# Binding a strand edge and its neighbouring helix on dephospho-CoA kinase

An exposed β-strand beside a helix poses a double chemical problem. A binder must satisfy the strand's backbone hydrogen bonds while fitting its side chains to a surface where oily and charged groups lie close together. Such a site on dephospho-CoA kinase from Sphingopyxis was the target for a 78-residue minibinder.

Target sequence: MSQARVIVISGEVAAGKTTAAKLLRSQGFQYARISQAIRTRWDGSFGEKPPRSWYQDMGMQLHREIGQWALCQETLDLIPDPSVDFVIDGARWHEDISFFRTQFGSDMLHIHLVASADVRKMRFDAREKDVSFEEADADEVELEVKELNLNADMVFDNSTNDLSKLEEFINFVMKKV

Starting binder: MEKEKETENYRVYVFKEKKTGTIFIMIESKEKGKPTRFYPFSTKENLQSLFPKYKFDPNITEKEIIDFIFENFELLEN

In silico complex, binder last:
């Protein structure tokens, strides 16, 4: 069977996960984010887009009610053709990692991004207005994320404010996988 | 430029991307289940961010930086 490369990205608030996933998409990777599965519960009340607080609250509710393996399966189902390379953005729980590791074994690469709190706050404040960085970073759904760096396959320090360094890291990953 | 050092618990690689001048520090743990860690930098300010408790000579050379990293990379594991 084909050797689809499966990349799962985790990282703290504003560590650069979305940018890393975007770079992989530009290389032809299919994309899904766990929050897309969460969004299927949004009924459109009061606007087109759920606020960040809704994602955090609903994410925690689903974690408690159905568990991460069910949510990760819904996320995987968003990938049109899982025999072709894809990236899963937004892993936050050990169970997210264990789901994809169980499904894909050695074809799965777990990348975790870290960055200093000062850099993450600067990035967050530039793009998010409906909650403070401190509130978002302290939310219950983000507390386990820090632990994911301990057993990732690769950890990249994205503390510089220089996109080219993340681009170089992604290019390195693409040569290795 | 590629250089490497092996210790009891780690293999450490330092390589320089030719087009950008970025230096990558890649730290492979010999312990199973532990990540390979990547630290890019291209300026003294990046080095200072990686080692905030240390004060670097403003005239530090690239060789001295690489030597410092090989002697001190375990501080990044905490």
């Amino acid at each position: 069977m084909s050797q689809a490369r499966v990349i799962v990205i985790s990282g703290e608030v504003a560590a650069g996960k979305t940018t890393a996933a975007k770079l992989l998409r530009s290389q032809g990777f299919q994309y899904a984010r766990i929050s897309q599965a969460i969004r299927t519960r949004w009924d459109g009340s009061f606007g087109e887009k759920p606020p960040r607080s809704w994602y955090q609250d609903m994410g925690m509710q689903l974690h408690r009610e159905i568990g991460q393996w069910a949510l990760c399966q819904e996320t995987l189902d968003l990938i049109p053709d899982p025999s072709v390379d894809f990236v899963i953005d937004g892993a936050r729980w050990h169970e997210d990692i264990s789901f994809f590791r169980t499904q894909f074994g050695s074809d799965m690469l777990h990348i975790h991004l870290v960055a200093s709190a000062d850099v993450r706050k600067m990035r967050f404040d530039a793009r998010e207005k409906d909650v403070s960085f401190e509130e978002a970073d302290a939310d219950e759904v983000e507390l386990e994320v820090k632990e994911l760096n301990l057993n990732a396959d690769m950890v990249f320090d994205n503390s510089t404010n220089d996109l080219s360094k993340l681009e170089e890291f992604i290019n390195f990953v693409m040569k290795k996988v | 430029m590629e250089k490497e050092k092996e210790t009891e618990n780690y293999r450490v690689y330092v390589f320089k991307e030719k087009k950008t001048g970025t230096i990558f520090i890649m730290i492979e743990s010999k312990e199973k289940g532990k990540p390979t860690r990547f630290y890019p930098f291209s300026t003294k300010e990046n080095l200072q961010s990686l080692f905030p408790k240390y004060k670097f000579d403003p005239n530090i050379t690239e060789k001295e930086i690489i030597d410092f990293i090989f002697e001190n990379f375990e501080l990044l594991e905490n």

At the start, the binder's fourth strand paired with target residues Asp153, Val155 and Asp157, while its second and third strands faced the target helix bearing Lys165, Glu168, Phe169 and Phe172. All structures and binding effects here were computed from modelled interfaces, not measured.

## 1. Lysine 34 to methionine and tyrosine 39 to serine

The binder's loop residue Lys34 grazed target Leu150, Asn151 and Ala152, and its Tyr39 rested against target Asp157. With methionine and serine in their places, the design scored far below the start, which remained the running best. No reliable complex emerged. Losing the tyrosine ring may have hurt, but the two changes were not separated.

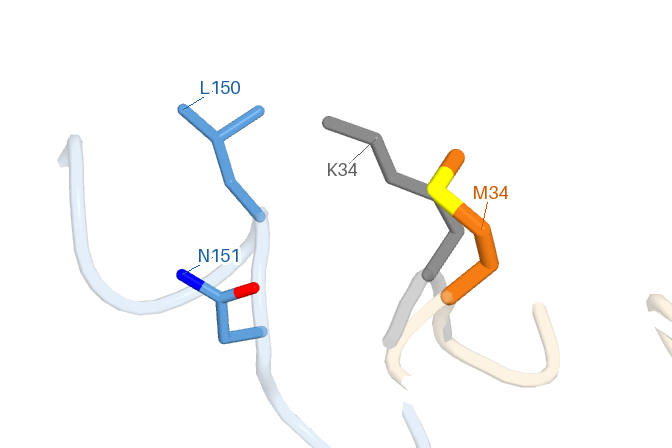
Lysine 34 to methionine, with the old side chain gray, the new one orange, and target Leu150 and Asn151 blue. Each close-up shows one of several predicted models, with close polar atoms joined by dashes; the discussion ignores those that don't recur across predictions.

## 2. Phenylalanine 24 to tyrosine

Phe24, on the binder's third strand, lay against target Glu168. Changing it to tyrosine added only a hydroxyl, and predicted affinity fell. The binder's placement became uncertain, possibly because a polar ring tip was poorly suited to the target's nearby aromatic residues.

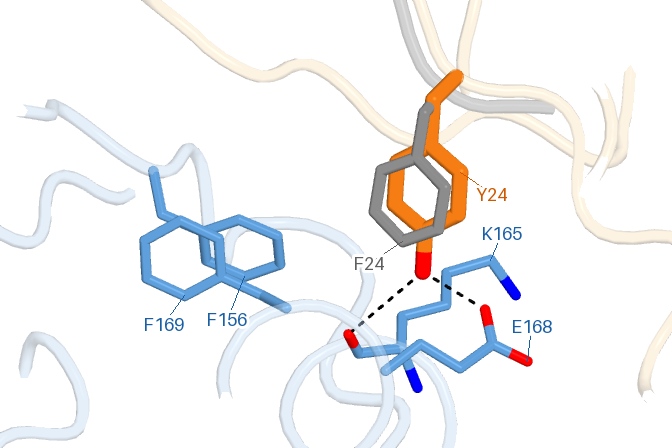
Phenylalanine 24 to tyrosine, with target Phe156, Lys165, Glu168 and Phe169.

## 3. Phenylalanine 24 to histidine and threonine 36 to serine

Histidine replaced the binder's Phe24 beside target Glu168, and serine replaced Thr36, whose backbone paired with target Asp153 and Val155. This design greatly underperformed the start in silico and gave no dependable arrangement. Both changes removed nonpolar surface, a plausible cost that could not be assigned to either alone.

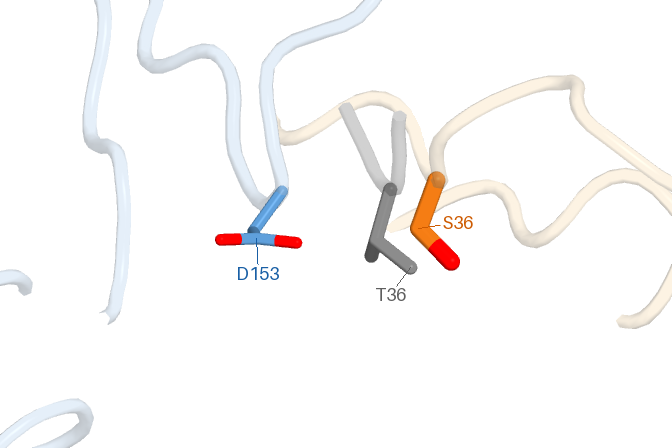
Threonine 36 to serine, laid onto the earlier design's pose beside target Asp153.

## 4. Phenylalanine 24 to tyrosine and proline 40 to asparagine

The binder's Phe24, next to target Glu168, again became tyrosine, while Pro40, which touched target Phe156 and Lys165, became asparagine. By the model, the result was far less likely to bind than the start, and its contacts could not be trusted. Tyrosine alone had cost less, suggesting that proline's rigid, nonpolar ring was useful.

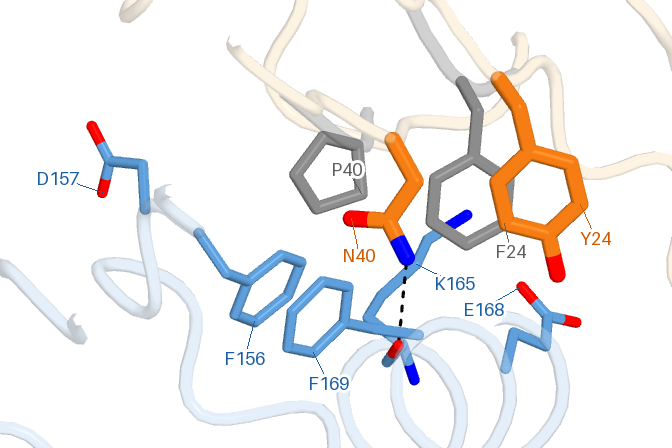
Phenylalanine 24 to tyrosine and proline 40 to asparagine, with target Phe156, Asp157, Lys165, Glu168 and Phe169.

## 5. Phenylalanine 24 to tryptophan

The binder's Phe24, in contact with target Glu168, was enlarged to tryptophan. Predicted affinity rose, and this design became the running best.

Trp24 reached target Phe156, Phe169 and Phe172, and both touched and hydrogen-bonded to Glu168. The indole probably suited this mixed surface by offering a broad nonpolar face with a donor on its side, whereas tyrosine carried its donor at the tip. One possible liability appeared: the binder's Glu17 sat near the like charge of target Glu168.

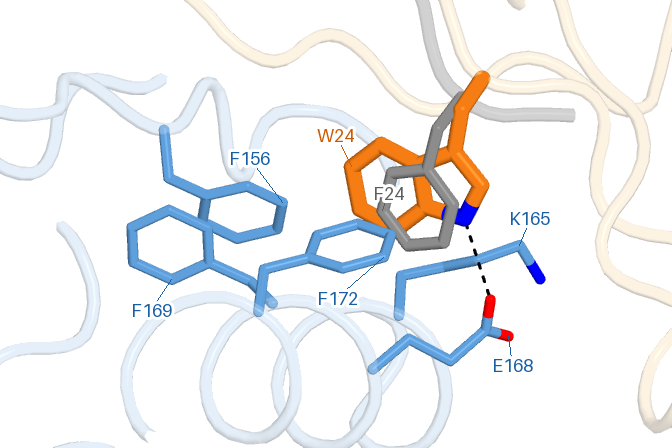
Phenylalanine 24 to tryptophan, with target Phe156, Lys165, Glu168, Phe169 and Phe172.

## 6. Phenylalanine 38 to tyrosine and tyrosine 39 to histidine

The binder's Phe38 nestled among target Met154, Phe156, Phe169 and Phe172, and Tyr39 leaned on Asp157. Changed to tyrosine and histidine respectively, they gave a design that scored far below the running best.

Tyr38 kept its backbone pairing but lost Phe156. New hydrogen bonds, from His39 to target Asp157 and from Ser42 to target Lys165, did not compensate. Burying a hydroxyl in an oily patch may have been costly, although histidine could have shared the blame.

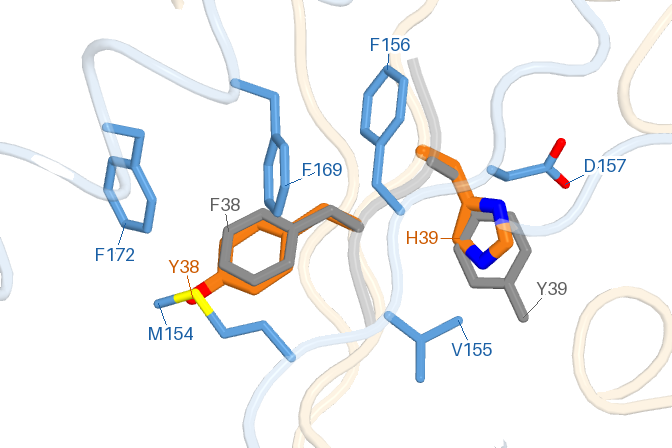
Phenylalanine 38 to tyrosine and tyrosine 39 to histidine, with target Met154, Phe156, Asp157, Phe169 and Phe172.

## 7. Tyrosine 39 to phenylalanine

This change removed the hydroxyl from the binder's Tyr39, the neighbour of target Asp157. Predicted affinity fell sharply, and no reliable bound position was found. A polar tip may have suited those surroundings, but the contacts did not explain so large an effect.

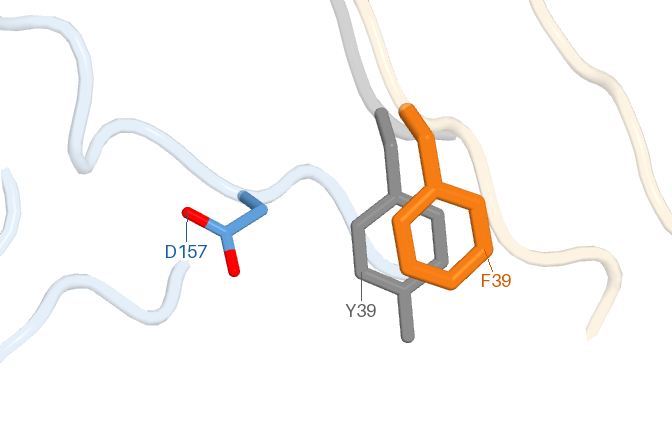
Tyrosine 39 to phenylalanine, beside target Asp157.

## 8. Phenylalanine 15 to leucine and threonine 36 to phenylalanine

In the running best, the binder's Phe15 touched target Phe172, and Thr36 paired with target Asp153 and Val155. With leucine at 15 and phenylalanine at 36, the design underperformed heavily in silico. Its docking was uncertain. A lost aromatic contact, extra bulk at the strand edge, or both could have been responsible.

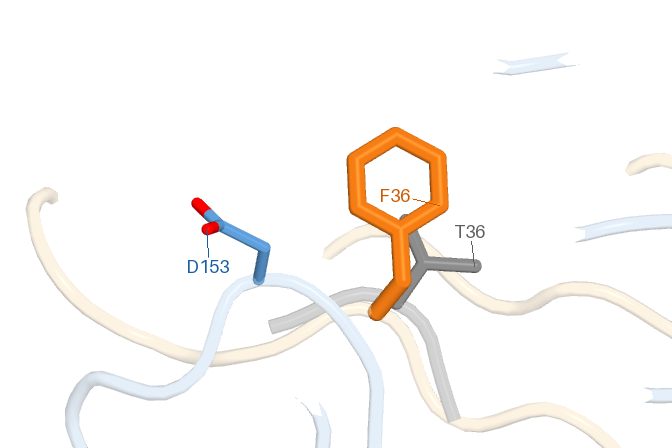
Threonine 36 to phenylalanine, beside target Asp153.

## 9. Glutamate 17 to isoleucine and threonine 20 to serine

Glu17, on the binder's second strand, held its negative charge near target Glu168, which the loop residue Thr20 touched and hydrogen-bonded. Changed to isoleucine and serine respectively, they produced a design that outperformed the running best in silico. Both were carried forward with Trp24.

Ile17 lay against target Glu168 and Phe172. Ser20 preserved the hydrogen bond to Glu168, though the binder's Thr22 lost its own. Exchanging charge repulsion for nonpolar contact was a likely benefit, but neither change was tested alone.

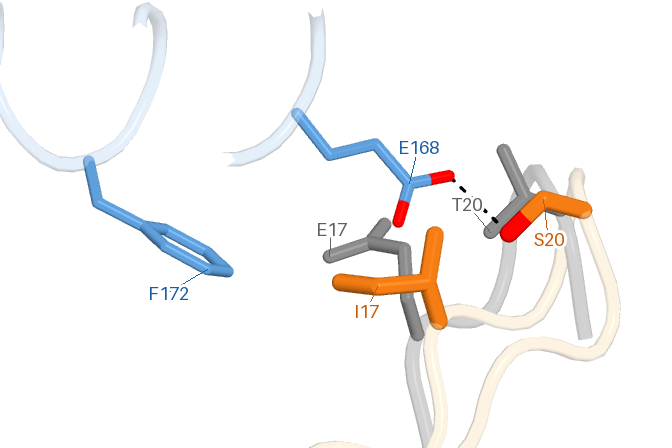
Glutamate 17 to isoleucine and threonine 20 to serine, with target Glu168 and Phe172.

## 10. Phenylalanine 38 to leucine

Leucine replaced the binder's Phe38 amid target Met154, Phe156, Phe169 and Phe172. The model made this design much less likely to bind than the running best. Leu38 retained the backbone bonds but no longer reached Phe156 or Phe169, and the binder's Ile17 lost touch with target Glu168. Hydrophobicity alone seemed insufficient without the ring's reach and flat shape.

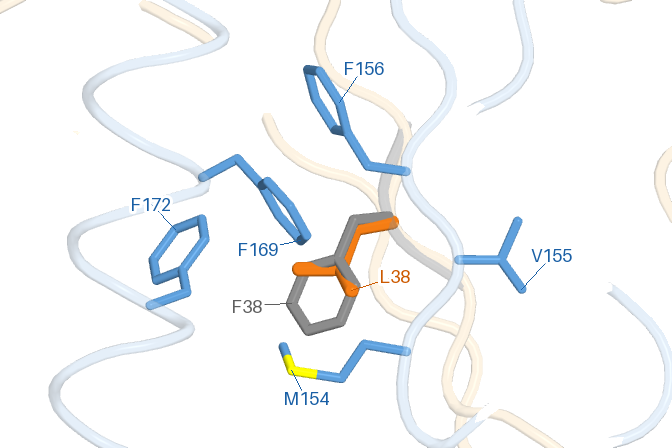
Phenylalanine 38 to leucine, with target Met154, Val155, Phe156, Phe169 and Phe172.

## 11. Asparagine 46 to glutamine

Asn46, in the binder's first helix, only brushed Thr160 in a target loop. Lengthened to glutamine, it gave a design that scored far above the running best and replaced it. Gln46 now settled against Thr160. The extra methylene probably let the side chain span the gap while keeping its polar amide.

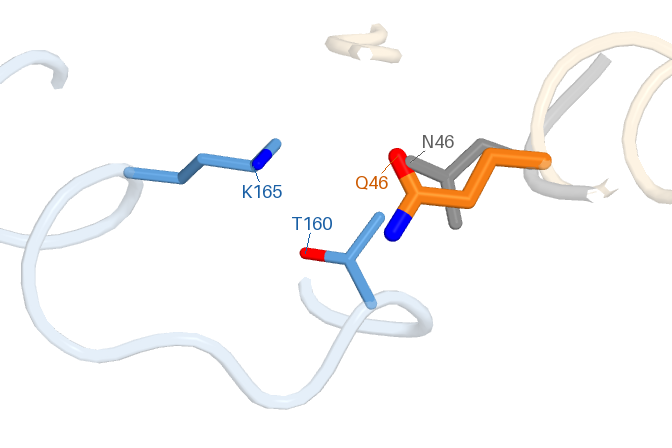
Asparagine 46 to glutamine, with target Thr160 and Lys165.

## 12. Glutamine 46 to valine

The binder's new Gln46, resting on target Thr160, was changed to valine. Predicted affinity fell steeply, so glutamine stayed. Val46 made no lasting contact with the target, and the binder's Ser42 lost its hydrogen bond to target Lys165. Like asparagine, valine was presumably too short, and its branched shape is also less suited to a helix.

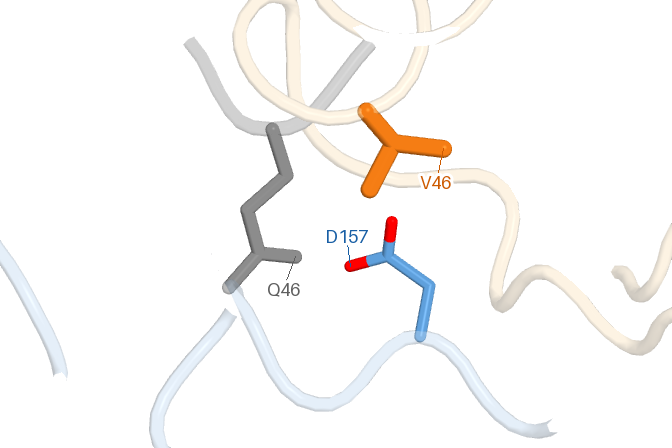
Glutamine 46 to valine, with the old binder laid onto the new pose near target Asp157.

## 13. Threonine 36 to valine

The binder's Thr36, paired through its backbone with target Asp153 and Val155, became valine, which has a methyl in place of the hydroxyl. The design scored below the running best. The same backbone bonds persisted, so the contacts left the loss unexplained, although a hydroxyl may have been more comfortable near the acidic Asp153.

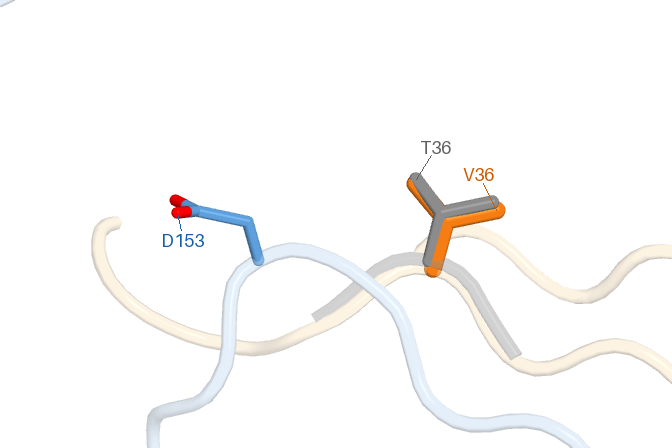
Threonine 36 to valine, beside target Asp153.

## 14. Leucine 50 to glutamine

Leu50, in the binder's first helix, made only glancing contact with target Asp157. With glutamine there, the design underperformed the running best by a wide margin in silico. Gln50 merely skimmed target Asp157 and Ser159, which explained little. Leucine may instead have supported the binder's own fold.

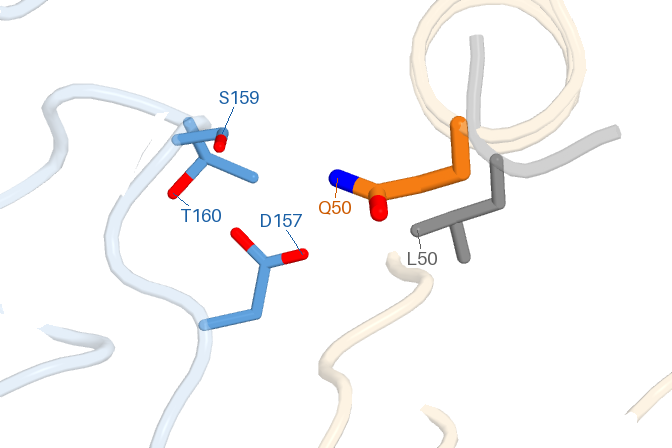
Leucine 50 to glutamine, with target Asp157, Ser159 and Thr160.

## 15. Proline 35 to valine

Pro35, just before the binder's fourth strand, sat against target Leu150 and Val155. On changing it to valine, predicted affinity fell far below that of the running best.

The binder shifted, leaving Val35 in faint contact with target Asp153 and Lys176. Its Phe15, Ile17 and Trp24 lost their respective contacts with target Phe172, Glu168 and Lys165. Proline's restricted backbone had probably helped align the wider interface.

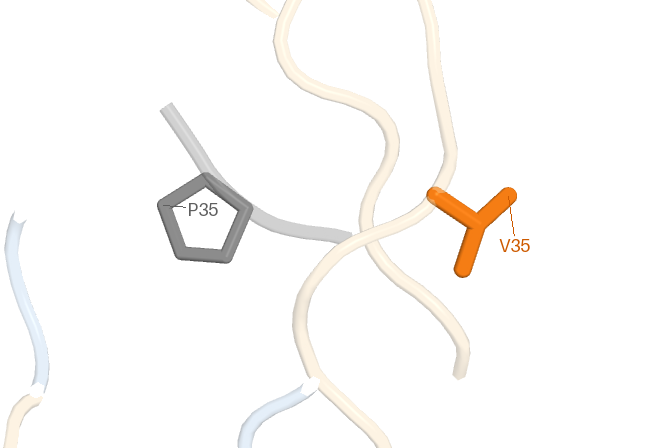
Proline 35 to valine, with the old binder laid onto the new pose.

## What the target asked of a binder

The best design overall was design 11, which scored far above the start and had a confidently predicted interface. It carried glutamate 17 to isoleucine, threonine 20 to serine, phenylalanine 24 to tryptophan and asparagine 46 to glutamine.

Final binder: MEKEKETENYRVYVFKIKKSGTIWIMIESKEKGKPTRFYPFSTKEQLQSLFPKYKFDPNITEKEIIDFIFENFELLEN

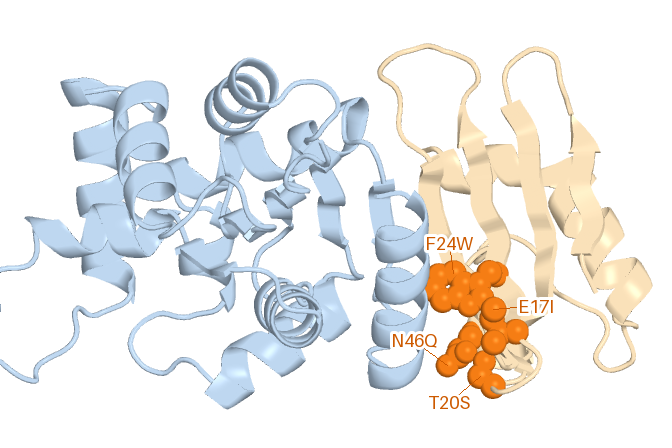
The final complex, with the target pale blue, the binder pale orange and the side chains that differ from the start as orange spheres.

The predictions favored backbone pairing through binder positions 36 and 38, with large aromatic side chains, Trp24 and Phe38, covering target Phe156, Phe169 and Phe172. Around target Glu168, they favored neutral hydrogen-bond donors at binder positions 20 and 24 and a nonpolar residue at 17, although the changes at 17 and 20 were only judged together. Position 46 did best with glutamine, long enough to reach target Thr160.

They also favored keeping the binder's Pro35, Thr36, Tyr39 and Leu50, and less certainly Phe15 and Pro40. Changes to avoid included tyrosine at 24, a smaller side chain at 38, a short one at 46, and removal of the hydroxyl at 36 or 39. Backbone pairing survived in several poorer designs, so predicted affinity appeared to depend on the fit of the surrounding side chains as well.